# Side-chain substitutions in a nanobody against glycinamide ribonucleotide synthetase

The starting design was a 121-residue nanobody (VHH), modelled against a helix and a neighbouring stretch of strand and loop on glycinamide ribonucleotide synthetase. Binding was never measured; all structures and outcomes described here are computed predictions.

Target sequence: MKFKDNYCVGVVMASGGYPGRYEKGLPVEGLMKAQTEGRLVFHAGTETKDGKVVTSGGRVLTVCALADNLQDAIASAYEGVEKISFDNAHFRKDIAARASRRKFKLSRQV

Starting binder sequence: QVQLVESGGGLVQPGGSLRLSCAASGITFVPLFDGWYRQAPGKQRELVARSRHDGRLKYADSVKGRFTISRDNDKSTVYLQMNSLKPEDTAVYYCNIRLVNLRSLQVSDSWGQGTQVTVSS

Backbone model:
């Protein structure tokens, strides 16, 4: 039995032009594809319109990824960002990260 | 500052081969990603092949089995071997390196100027 560090990394996707002027109501695609392989998407400036997710703010969403080292978590987060698209999408170069330690074997347990 | 210079492009007949090189200078870190993108006239730039820092590779579906990305860390050079070329592969090919500073948590992208690949009979 081994302990494994988990890193949670977040990368923010924003509307092009933010914090200046930017368009709203732009369709967001790829959310389900991005939420695979230990990634989650946290919405901020989105809303549902006619059954579709559209942008509604400057900070649109955050792609979070878990991995057992920092570099892998960062890479996975950007792989998730790559799967998400909306017109004039912009991602922030400053990354949020935190570490936690899990005491059980990894992918089979919560 | 990181500078990337692509070479090896050119005109080739369908079914032919080319090897692209991307020489990088100014790198002091192992890249998070390095790889090749291409842009055909009137189209958006698309991923062709990418290597992750841990050795994982990703290929566009349209090039799987025909293209091979590789890296020589001692020469700071990324290669793209392109076999069985098709007219649809005609594009400007760009090298890209994404770096991360693990202390500052800052990411940067560097792009080459591009090299033309034309596949025509």
């Amino acid at each position: 039995m081994k302990f494994k560090d988990n890193y949670c990394v977040g990368v923010v996707m924003a509307s092009g032009g933010y914090p200046g002027r930017y368009e709203k109501g732009l369709p967001v695609e790829g959310l389900m594809k991005a939420q695979t392989e230990g990634r989650l998407v946290f919405h901020a400036g989105t809303e549902t319109k006619d059954g579709k997710v559209v942008t509604s703010g400057g900070r649109v969403l955050t792609v979070c990824a878990l991995a057992d080292n920092l570099q892998d978590a960062i890479a996975s987060a950007y792989e998730g960002v790559e799967k998400i698209s909306f017109d004039n999408a912009h991602f922030r170069k400053d990354i949020a990260a935190r570490a936690s330690r899990r005491k059980f074997k990894l992918s089979r347990q919560v | 500052q990181v500078q990337l210079v692509e070479s090896g492009g050119g005109l080739v007949q369908p079914g032919g081969s080319l090897r692209l090189s991307c020489a990088a200078s100014g790198i002091t870190f192992v890249p998070l990603f390095d790889g090749w993108y291409r842009q055909a006239p009137g189209k958006q730039r698309e991923l062709v092949a990418r290597s992750r820092h841990d050795g994982r590779l990703k290929y566009a579906d349209s090039v799987k089995g025909r293209f091979t990305i590789s890296r020589d860390n001692d020469k700071s050079t990324v290669y793209l071997q392109m076999n069985s070329l098709k007219p649809e592969d005609t594009a400007v090919y760009y090298c890209n390196i994404r770096l991360v500073n693990l202390r500052s948590l800052q990411v940067s992208d560097s792009w080459g100027q591009g090299t033309q690949v034309t596949v025509s009979s």

Residues are numbered sequentially along each chain, without an antibody scheme. In CDR1, binder Leu32 and Phe33 lay on the target helix around Ala75. CDR2 faced the helix's acidic residues: binder Arg50 formed salt bridges with target Glu79 and Glu82, Arg52 did so with Asp72 and Glu79, and His53 hydrogen-bonded to Asp72. In CDR3, binder Val100 and Leu102 covered target Ile74 and Leu70, respectively. The backbones of binder Leu105 and Val107 hydrogen-bonded to those of target Ile95 and Lys93, and binder Asp109 formed a salt bridge with Lys93.

Each trial was made from, and compared with, the best design so far, called the template. All substitutions are in the binder.

## Trial 1. Arg52His

The binder was altered by Arg52His, and its predicted grip on the target was greatly loosened. In CDR2, the arginine had bridged target Asp72 and Glu79 while lying against Ala75; the variant could not be placed reliably. Histidine is shorter and mostly uncharged, so it probably could not span these carboxylates. The template was retained.

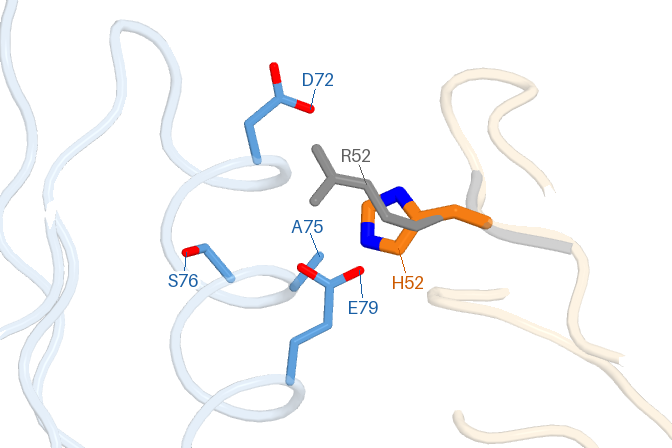
Arg52His overlaid on the template pose, with the old side chain gray, the new one orange, and target Asp72, Ala75, Ser76 and Glu79 blue. In every panel, a dashed line is a polar contact in that particular model; only those that persist from model to model count as bonds in the text.

## Trial 2. Arg50Thr and Val107Ile

Predicted affinity for the variant with Arg50Thr and Val107Ile fell sharply, and it was discarded. No dependable binding mode emerged. Threonine cannot reproduce the arginine's salt bridges to target Glu79 and Glu82, which seems a greater disruption than adding a carbon beside target Tyr78 and Ile95, although the effects were not separated.

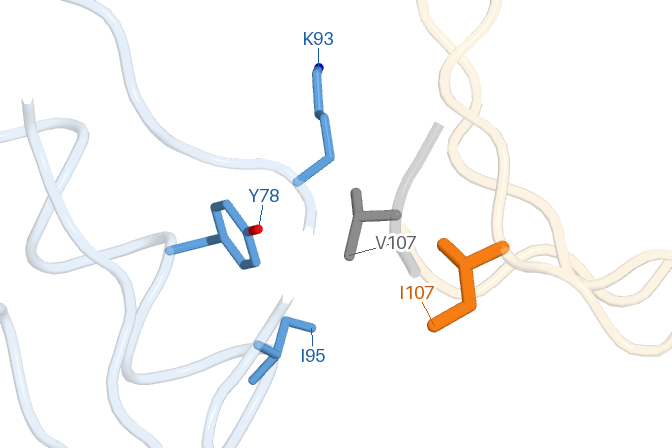
Val107Ile overlaid on the template pose, beside target Tyr78, Lys93 and Ile95.

## Trial 3. Leu32Ile

Carrying Leu32Ile, the nanobody was predicted to bind more weakly than the template, which was kept. Leucine had rested against target Gln71 and Ala75, whereas the variant's placement was uncertain. Isoleucine is similarly hydrophobic but branches nearer the backbone, suggesting that shape matters where CDR1 meets the helix.

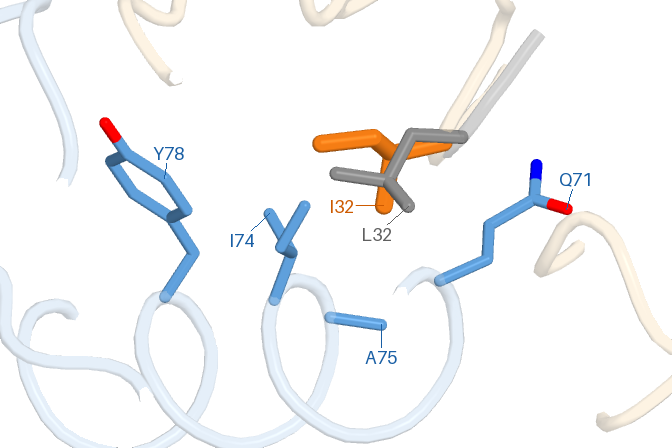
Leu32Ile overlaid on the template pose, beside target Gln71, Ile74, Ala75 and Tyr78.

## Trial 4. Val30Thr, Arg98Ala, Gln106Glu and Val107Leu

Once Val30Thr, Arg98Ala, Gln106Glu and Val107Leu were introduced, modelled binding became weaker. Binder Thr30 and Leu107 kept their predecessors' contacts, while Ala98 lost the arginine's marginal contact with target Tyr78 and Phe91. Binder Glu106 left target Asp94 and only grazed Lys93 and Ile95. Repulsion from Asp94 may have contributed, but no substitution was isolated and none was carried forward.

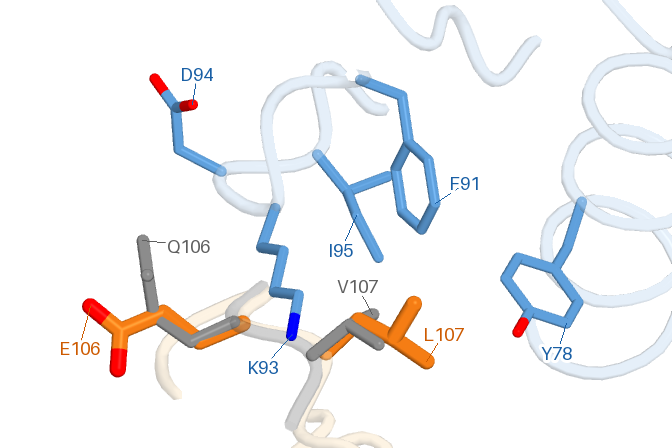
Val107Leu and Gln106Glu with target Tyr78, Phe91, Lys93, Asp94 and Ile95.

## Trial 5. Arg98Lys and Val107Leu

The binder was altered by Arg98Lys and Val107Leu, which tightened its predicted grip. Leucine kept the backbone hydrogen bond to target Lys93 and lay against Tyr78, Phe91 and Lys93, where valine had met Tyr78 and Ile95. Binder Lys98 only brushed target Phe91, and binder Leu105 gained contact with target Leu70. Leucine's longer reach may suit this aromatic patch, though the gain belonged to the pair. This variant became the template.

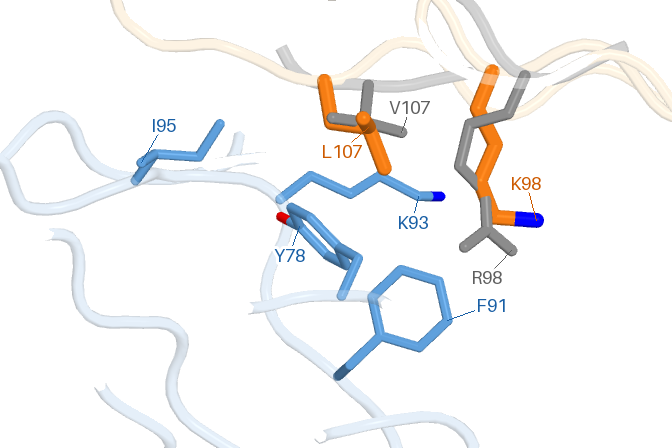
Val107Leu and Arg98Lys with target Tyr78, Phe91, Lys93 and Ile95.

## Trial 6. Pro31Val

Predicted affinity for the Pro31Val variant went down, and it was not adopted. Proline had scarcely reached target Gln71, whereas valine, which has a backbone NH, hydrogen-bonded to it through the main chain. Binder His53 also gained a bond to Gln71, and binder Phe33 and Lys98 met target Tyr78. However, binder Leu32 lost target Ala75 and binder Leu105 lost target Leu70, and these hydrophobic losses may have outweighed the gains.

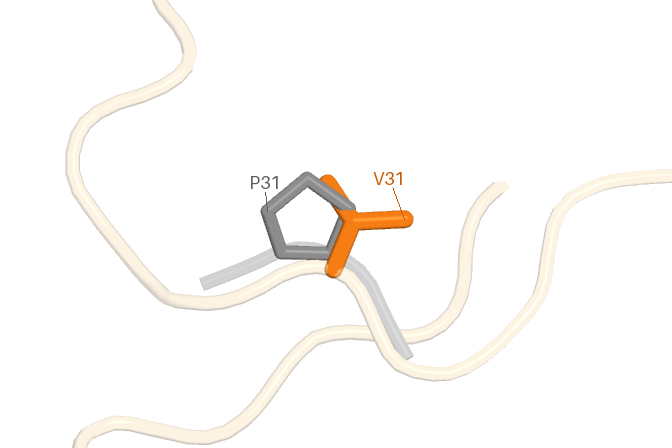
Close-up of Pro31Val, with no target residue near enough to be drawn.

## Trial 7. Phe29Leu and Leu107Val

Carrying Phe29Leu and Leu107Val, the nanobody was expected to bind far more weakly than the template, which stood. Neither residue at position 29 made steady contact with the target. Valine at 107 kept target Tyr78 but lost Phe91 and Lys93, including the backbone hydrogen bond, and binder Leu105 no longer rested against target Ile95. The shorter side chain may have loosened CDR3, although an effect of position 29 on CDR1 could not be excluded.

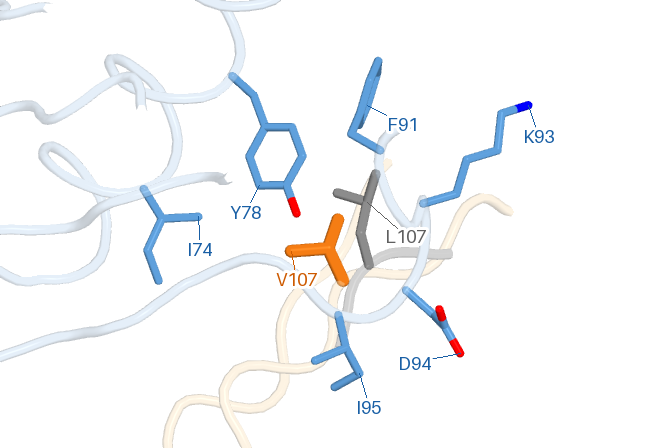
Leu107Val among target Ile74, Tyr78, Phe91, Lys93, Asp94 and Ile95.

## Trial 8. Phe33Leu and Leu107Tyr

Once Phe33Leu and Leu107Tyr were introduced, computed binding became much weaker, and both were dropped. The variant had no reliable docking position. Leucine removed the ring covering target Ala75 and Glu79, while tyrosine brought a bulky, partly polar ring to the site by target Tyr78 and Phe91. Either lost packing or crowding could have been responsible.

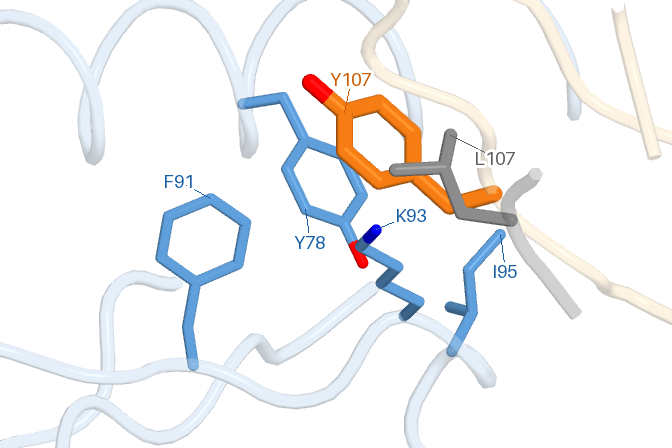
Leu107Tyr with target Tyr78, Phe91, Lys93 and Ile95.

## Trial 9. Val30Thr, Pro31Val, Asp34Met and Gln106Ile

The binder was altered by Val30Thr, Pro31Val, Asp34Met and Gln106Ile, and its modelled grip tightened. All four entered the template. Binder Thr30 settled against target Gln71, which valine had only grazed, and the Val31 backbone hydrogen-bonded to the same residue. Binder Ile106 kept the contact with target Asp94, while Met34, like the aspartate before it, had no steady partner on the target.

Target Tyr78 gained packing from binder Phe33 and Lys98 and a hydrogen bond from the latter, but lost Leu107; binder Leu105 also left target Leu70. Since Pro31Val alone had been unfavourable, its effect apparently depended on, or was outweighed by, the other substitutions.

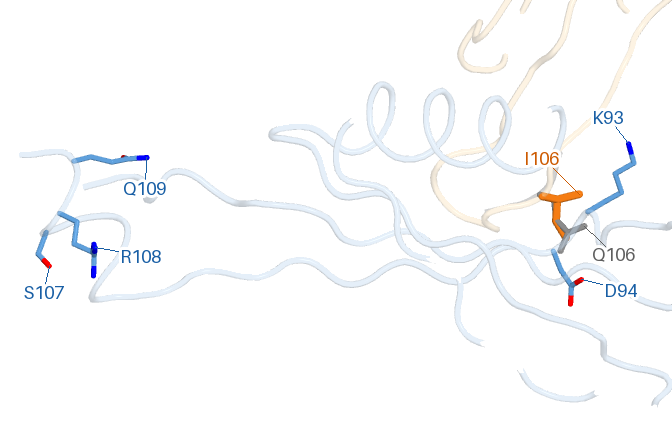
Gln106Ile with target Lys93, Asp94, Ser107, Arg108 and Gln109.

## Trial 10. Arg50Leu and Leu102Gln

Predicted affinity for the variant with Arg50Leu and Leu102Gln dropped steeply, leaving the template unchanged. No trustworthy complex was obtained. The substitutions removed the charge paired with target Glu82 and made the side chain facing target Leu70 polar, so each plausibly mismatched its surroundings.

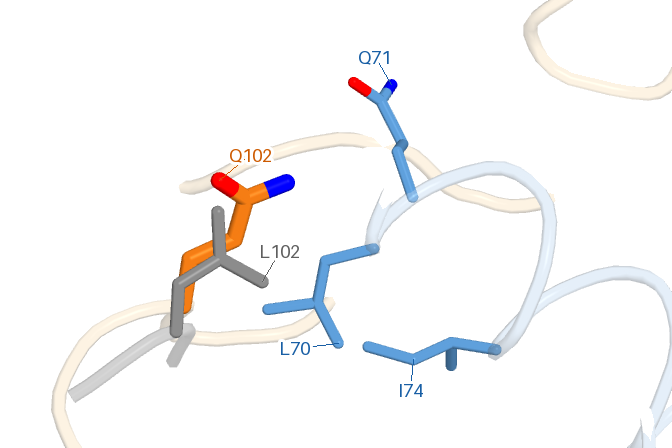
Leu102Gln with target Leu70, Gln71 and Ile74.

## Trial 11. Ile106Glu

Carrying Ile106Glu, the nanobody was predicted to be a weaker binder than the template and was set aside. Glutamate still lay against target Asp94, but binder His53 lost its packing against target Asp72. Placing one carboxylate beside another is a likely cost, consistent with trial 4.

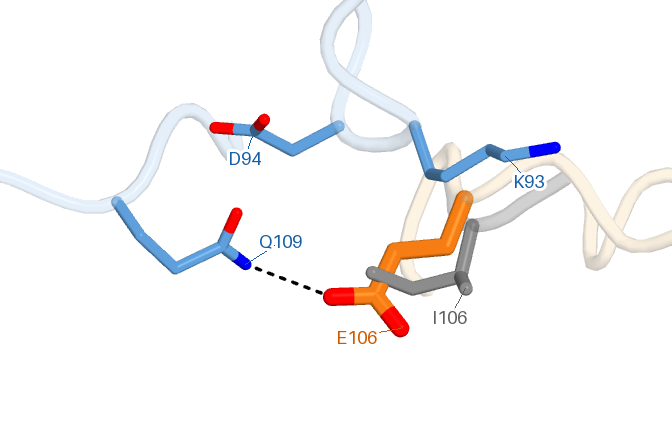
Ile106Glu with target Lys93, Asp94 and Gln109.

## Trial 12. Phe33Thr and Ile106Val

Once Phe33Thr and Ile106Val were introduced, predicted binding became far weaker, and the template was kept. The variant's position on the target was unresolved. Valine only trimmed the side chain beside target Asp94, whereas threonine replaced a ring spanning target Ala75, Tyr78 and Glu79. Loss of that ring was the likelier cause, though it was not tested alone.

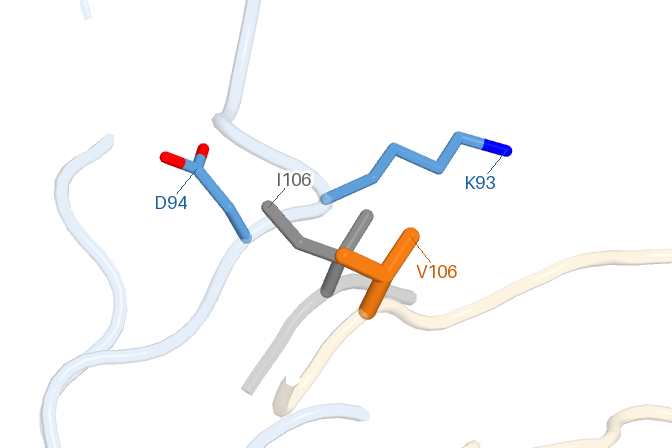
Ile106Val beside target Lys93 and Asp94.

## Trial 13. Leu32Gly, Phe33Trp, Ile106Leu and Asp109Val

The binder was altered by Leu32Gly, Phe33Trp, Ile106Leu and Asp109Val, and its computed grip loosened greatly. Glycine gave up contact with target Ile74 and Ala75, valine lost the salt bridge to target Lys93, and tryptophan hydrogen-bonded to target Glu79 but left Tyr78.

The nanobody shifted, with its Leu106 lying along target Lys93 to Ala96 and its Lys98 pairing with target Glu82, while Val31 lost its backbone bond to target Gln71. The new contacts apparently did not compensate for those lost, and the variant was discarded.

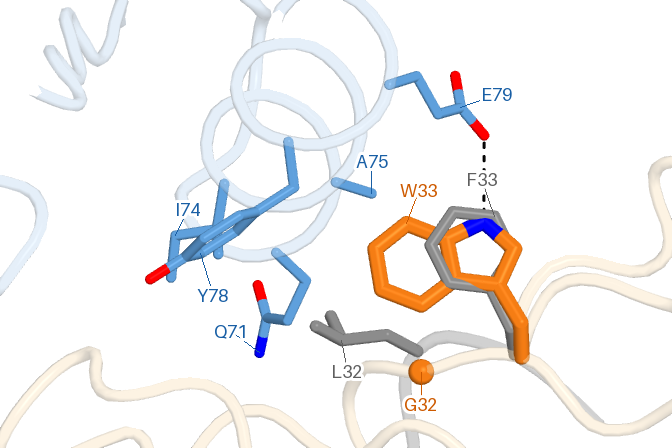
Phe33Trp and Leu32Gly with target Gln71, Ile74, Ala75, Tyr78 and Glu79.

## Trial 14. Arg52Glu

Predicted affinity for the Arg52Glu variant fell far below that of the template, which was retained. No credible binding mode remained. Where arginine had bridged target Asp72 and Glu79, glutamate would be expected to repel both. Together with trial 1, this pointed to a need for a long, positively charged side chain.

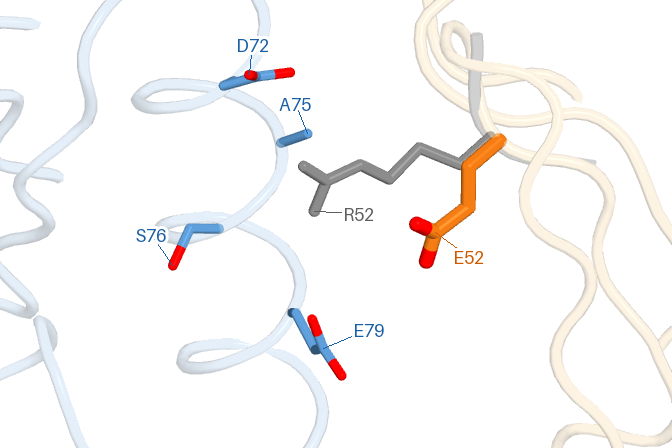
Arg52Glu with target Asp72, Ala75, Ser76 and Glu79.

## Trial 15. Arg50His and Ile106Leu

Carrying Arg50His and Ile106Leu, the nanobody was expected to bind much more weakly and was not pursued. Leucine preserved contact with target Asp94, but histidine lost the salt bridge to target Glu82 and only skimmed Glu79. Binder Lys58 also lost Glu82, Val31 its bond to target Gln71, and Leu105 its contact with target Ala97. Binder Tyr37 gained a hydrogen bond to Glu82 and Leu107 regained target Tyr78, but these probably could not replace the charge pairing.

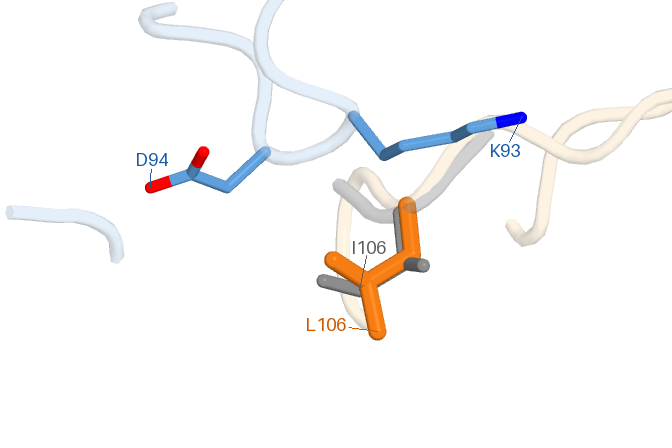
Ile106Leu beside target Lys93 and Asp94.

## Trial 16. Thr30Ser, Leu32Pro, Asp54Glu and Leu105Phe

Once Thr30Ser, Leu32Pro, Asp54Glu and Leu105Phe were introduced, modelled binding became far weaker, and none was kept. The complex was too uncertain for contacts to reveal a cause. Proline may have distorted CDR1 beside target Ile74 and Ala75, and phenylalanine may have crowded target Ile95 and Ala97. Serine offered target Gln71 less surface, and glutamate retained the negative charge that had been near target Asp72.

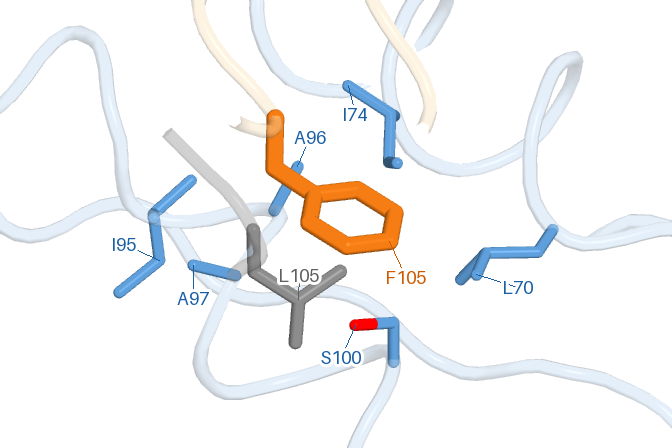
Leu105Phe with target Leu70, Ile74, Ile95, Ala96, Ala97 and Ser100.

## Trial 17. Leu107Met

The binder was altered by Leu107Met, and its predicted grip was thereby tightened. In the template, leucine had lain against target Lys93 and Ile95. Methionine reached target Ile74, Tyr78, Phe91 and Ile95 while preserving the backbone bond to Lys93. Its flexible, unbranched chain probably fitted this hydrophobic pocket better, enough to offset lost packing between binder His53 and target Asp72 and a lost hydrogen bond between binder Lys98 and target Tyr78. The variant became the template.

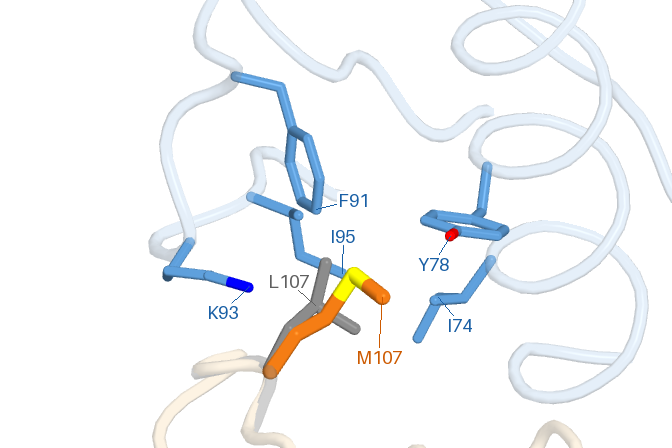
Leu107Met among target Ile74, Tyr78, Phe91, Lys93 and Ile95.

## Trial 18. Asp54Leu and Asp109Gln

Predicted affinity for the variant with Asp54Leu and Asp109Gln went down sharply, and the template stood. The variant could not be positioned with confidence. Leucine removed a like charge near target Asp72, which might have helped, but glutamine removed the charge paired with target Lys93. Loss of that salt bridge, or of a structural role for Asp54 in CDR2, could explain the result.

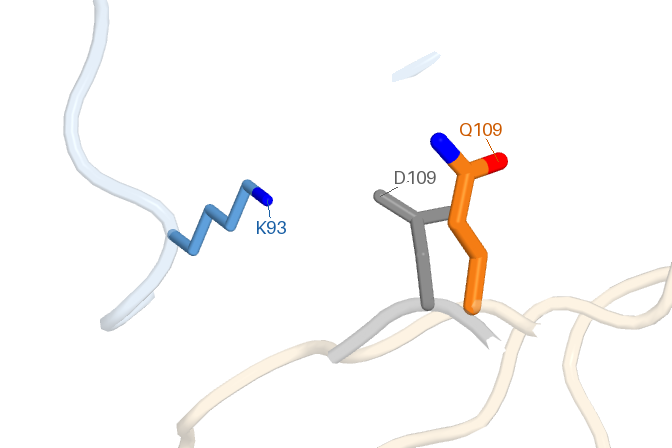
Asp109Gln beside target Lys93.

## Trial 19. Val31Tyr and Met107Val

Carrying Val31Tyr and Met107Val, the nanobody was predicted to be a far weaker binder than the template and was rejected. The backbone hydrogen bonds to target Gln71 and Lys93 survived. Valine still touched target Tyr78 and Ile95 but no longer reached Ile74 or Phe91, and binder Asp109 lost its salt bridge to Lys93. An underfilled pocket would agree with trial 7, although tyrosine may also have contributed.

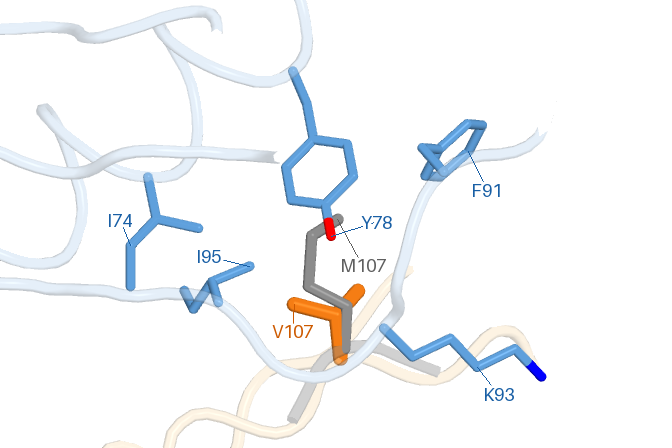
Met107Val among target Ile74, Tyr78, Phe91, Lys93 and Ile95.

## The final design and what the target favours

The best design was that of trial 17. It differed from the start by Val30Thr, Pro31Val, Asp34Met, Arg98Lys, Gln106Ile and Val107Met, had a confidently modelled interface, and was predicted to bind far better.

Final binder sequence: QVQLVESGGGLVQPGGSLRLSCAASGITFTVLFMGWYRQAPGKQRELVARSRHDGRLKYADSVKGRFTISRDNDKSTVYLQMNSLKPEDTAVYYCNIKLVNLRSLIMSDSWGQGTQVTVSS

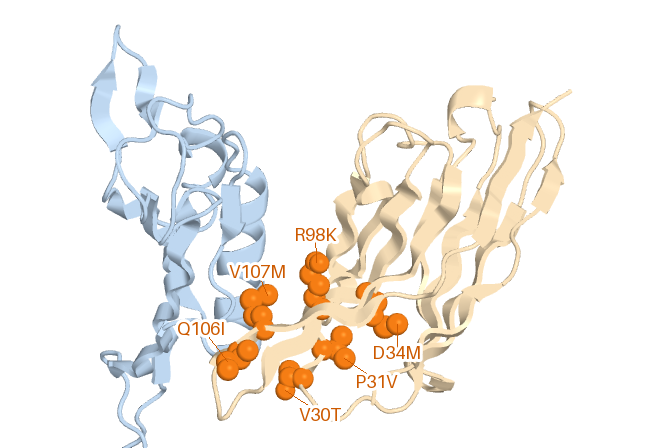
The final complex, with the target pale blue, the binder pale orange, and side chains that differ from the start shown as orange spheres.

The predictions favoured long, positive side chains against the target's acidic helix: binder Arg52 between Asp72 and Glu79 and, on evidence from combined substitutions, Arg50 at Glu82. Beside them, leucine at binder position 32 and phenylalanine at 33 were preferred over the surface around target Ala75, while Thr30 and the Val31 backbone engaged target Gln71.

In CDR3, the predictions favoured a long, flexible hydrophobic residue at 107, with methionine the best tried for the pocket of target Ile74, Tyr78, Phe91 and Ile95. The best design also kept nonpolar residues at binder positions 100, 102, 105 and 106, backbone pairing with target Lys93 and Ile95, and an acidic residue at 109 opposite Lys93.

Single substitutions argued against histidine or glutamate at 52, isoleucine at 32, glutamate at 106, and Pro31Val on its own. Combined substitutions suggested, less directly, that a binder should also avoid replacing Arg50 or Phe33, neutralising Asp109, or shortening position 107 to valine.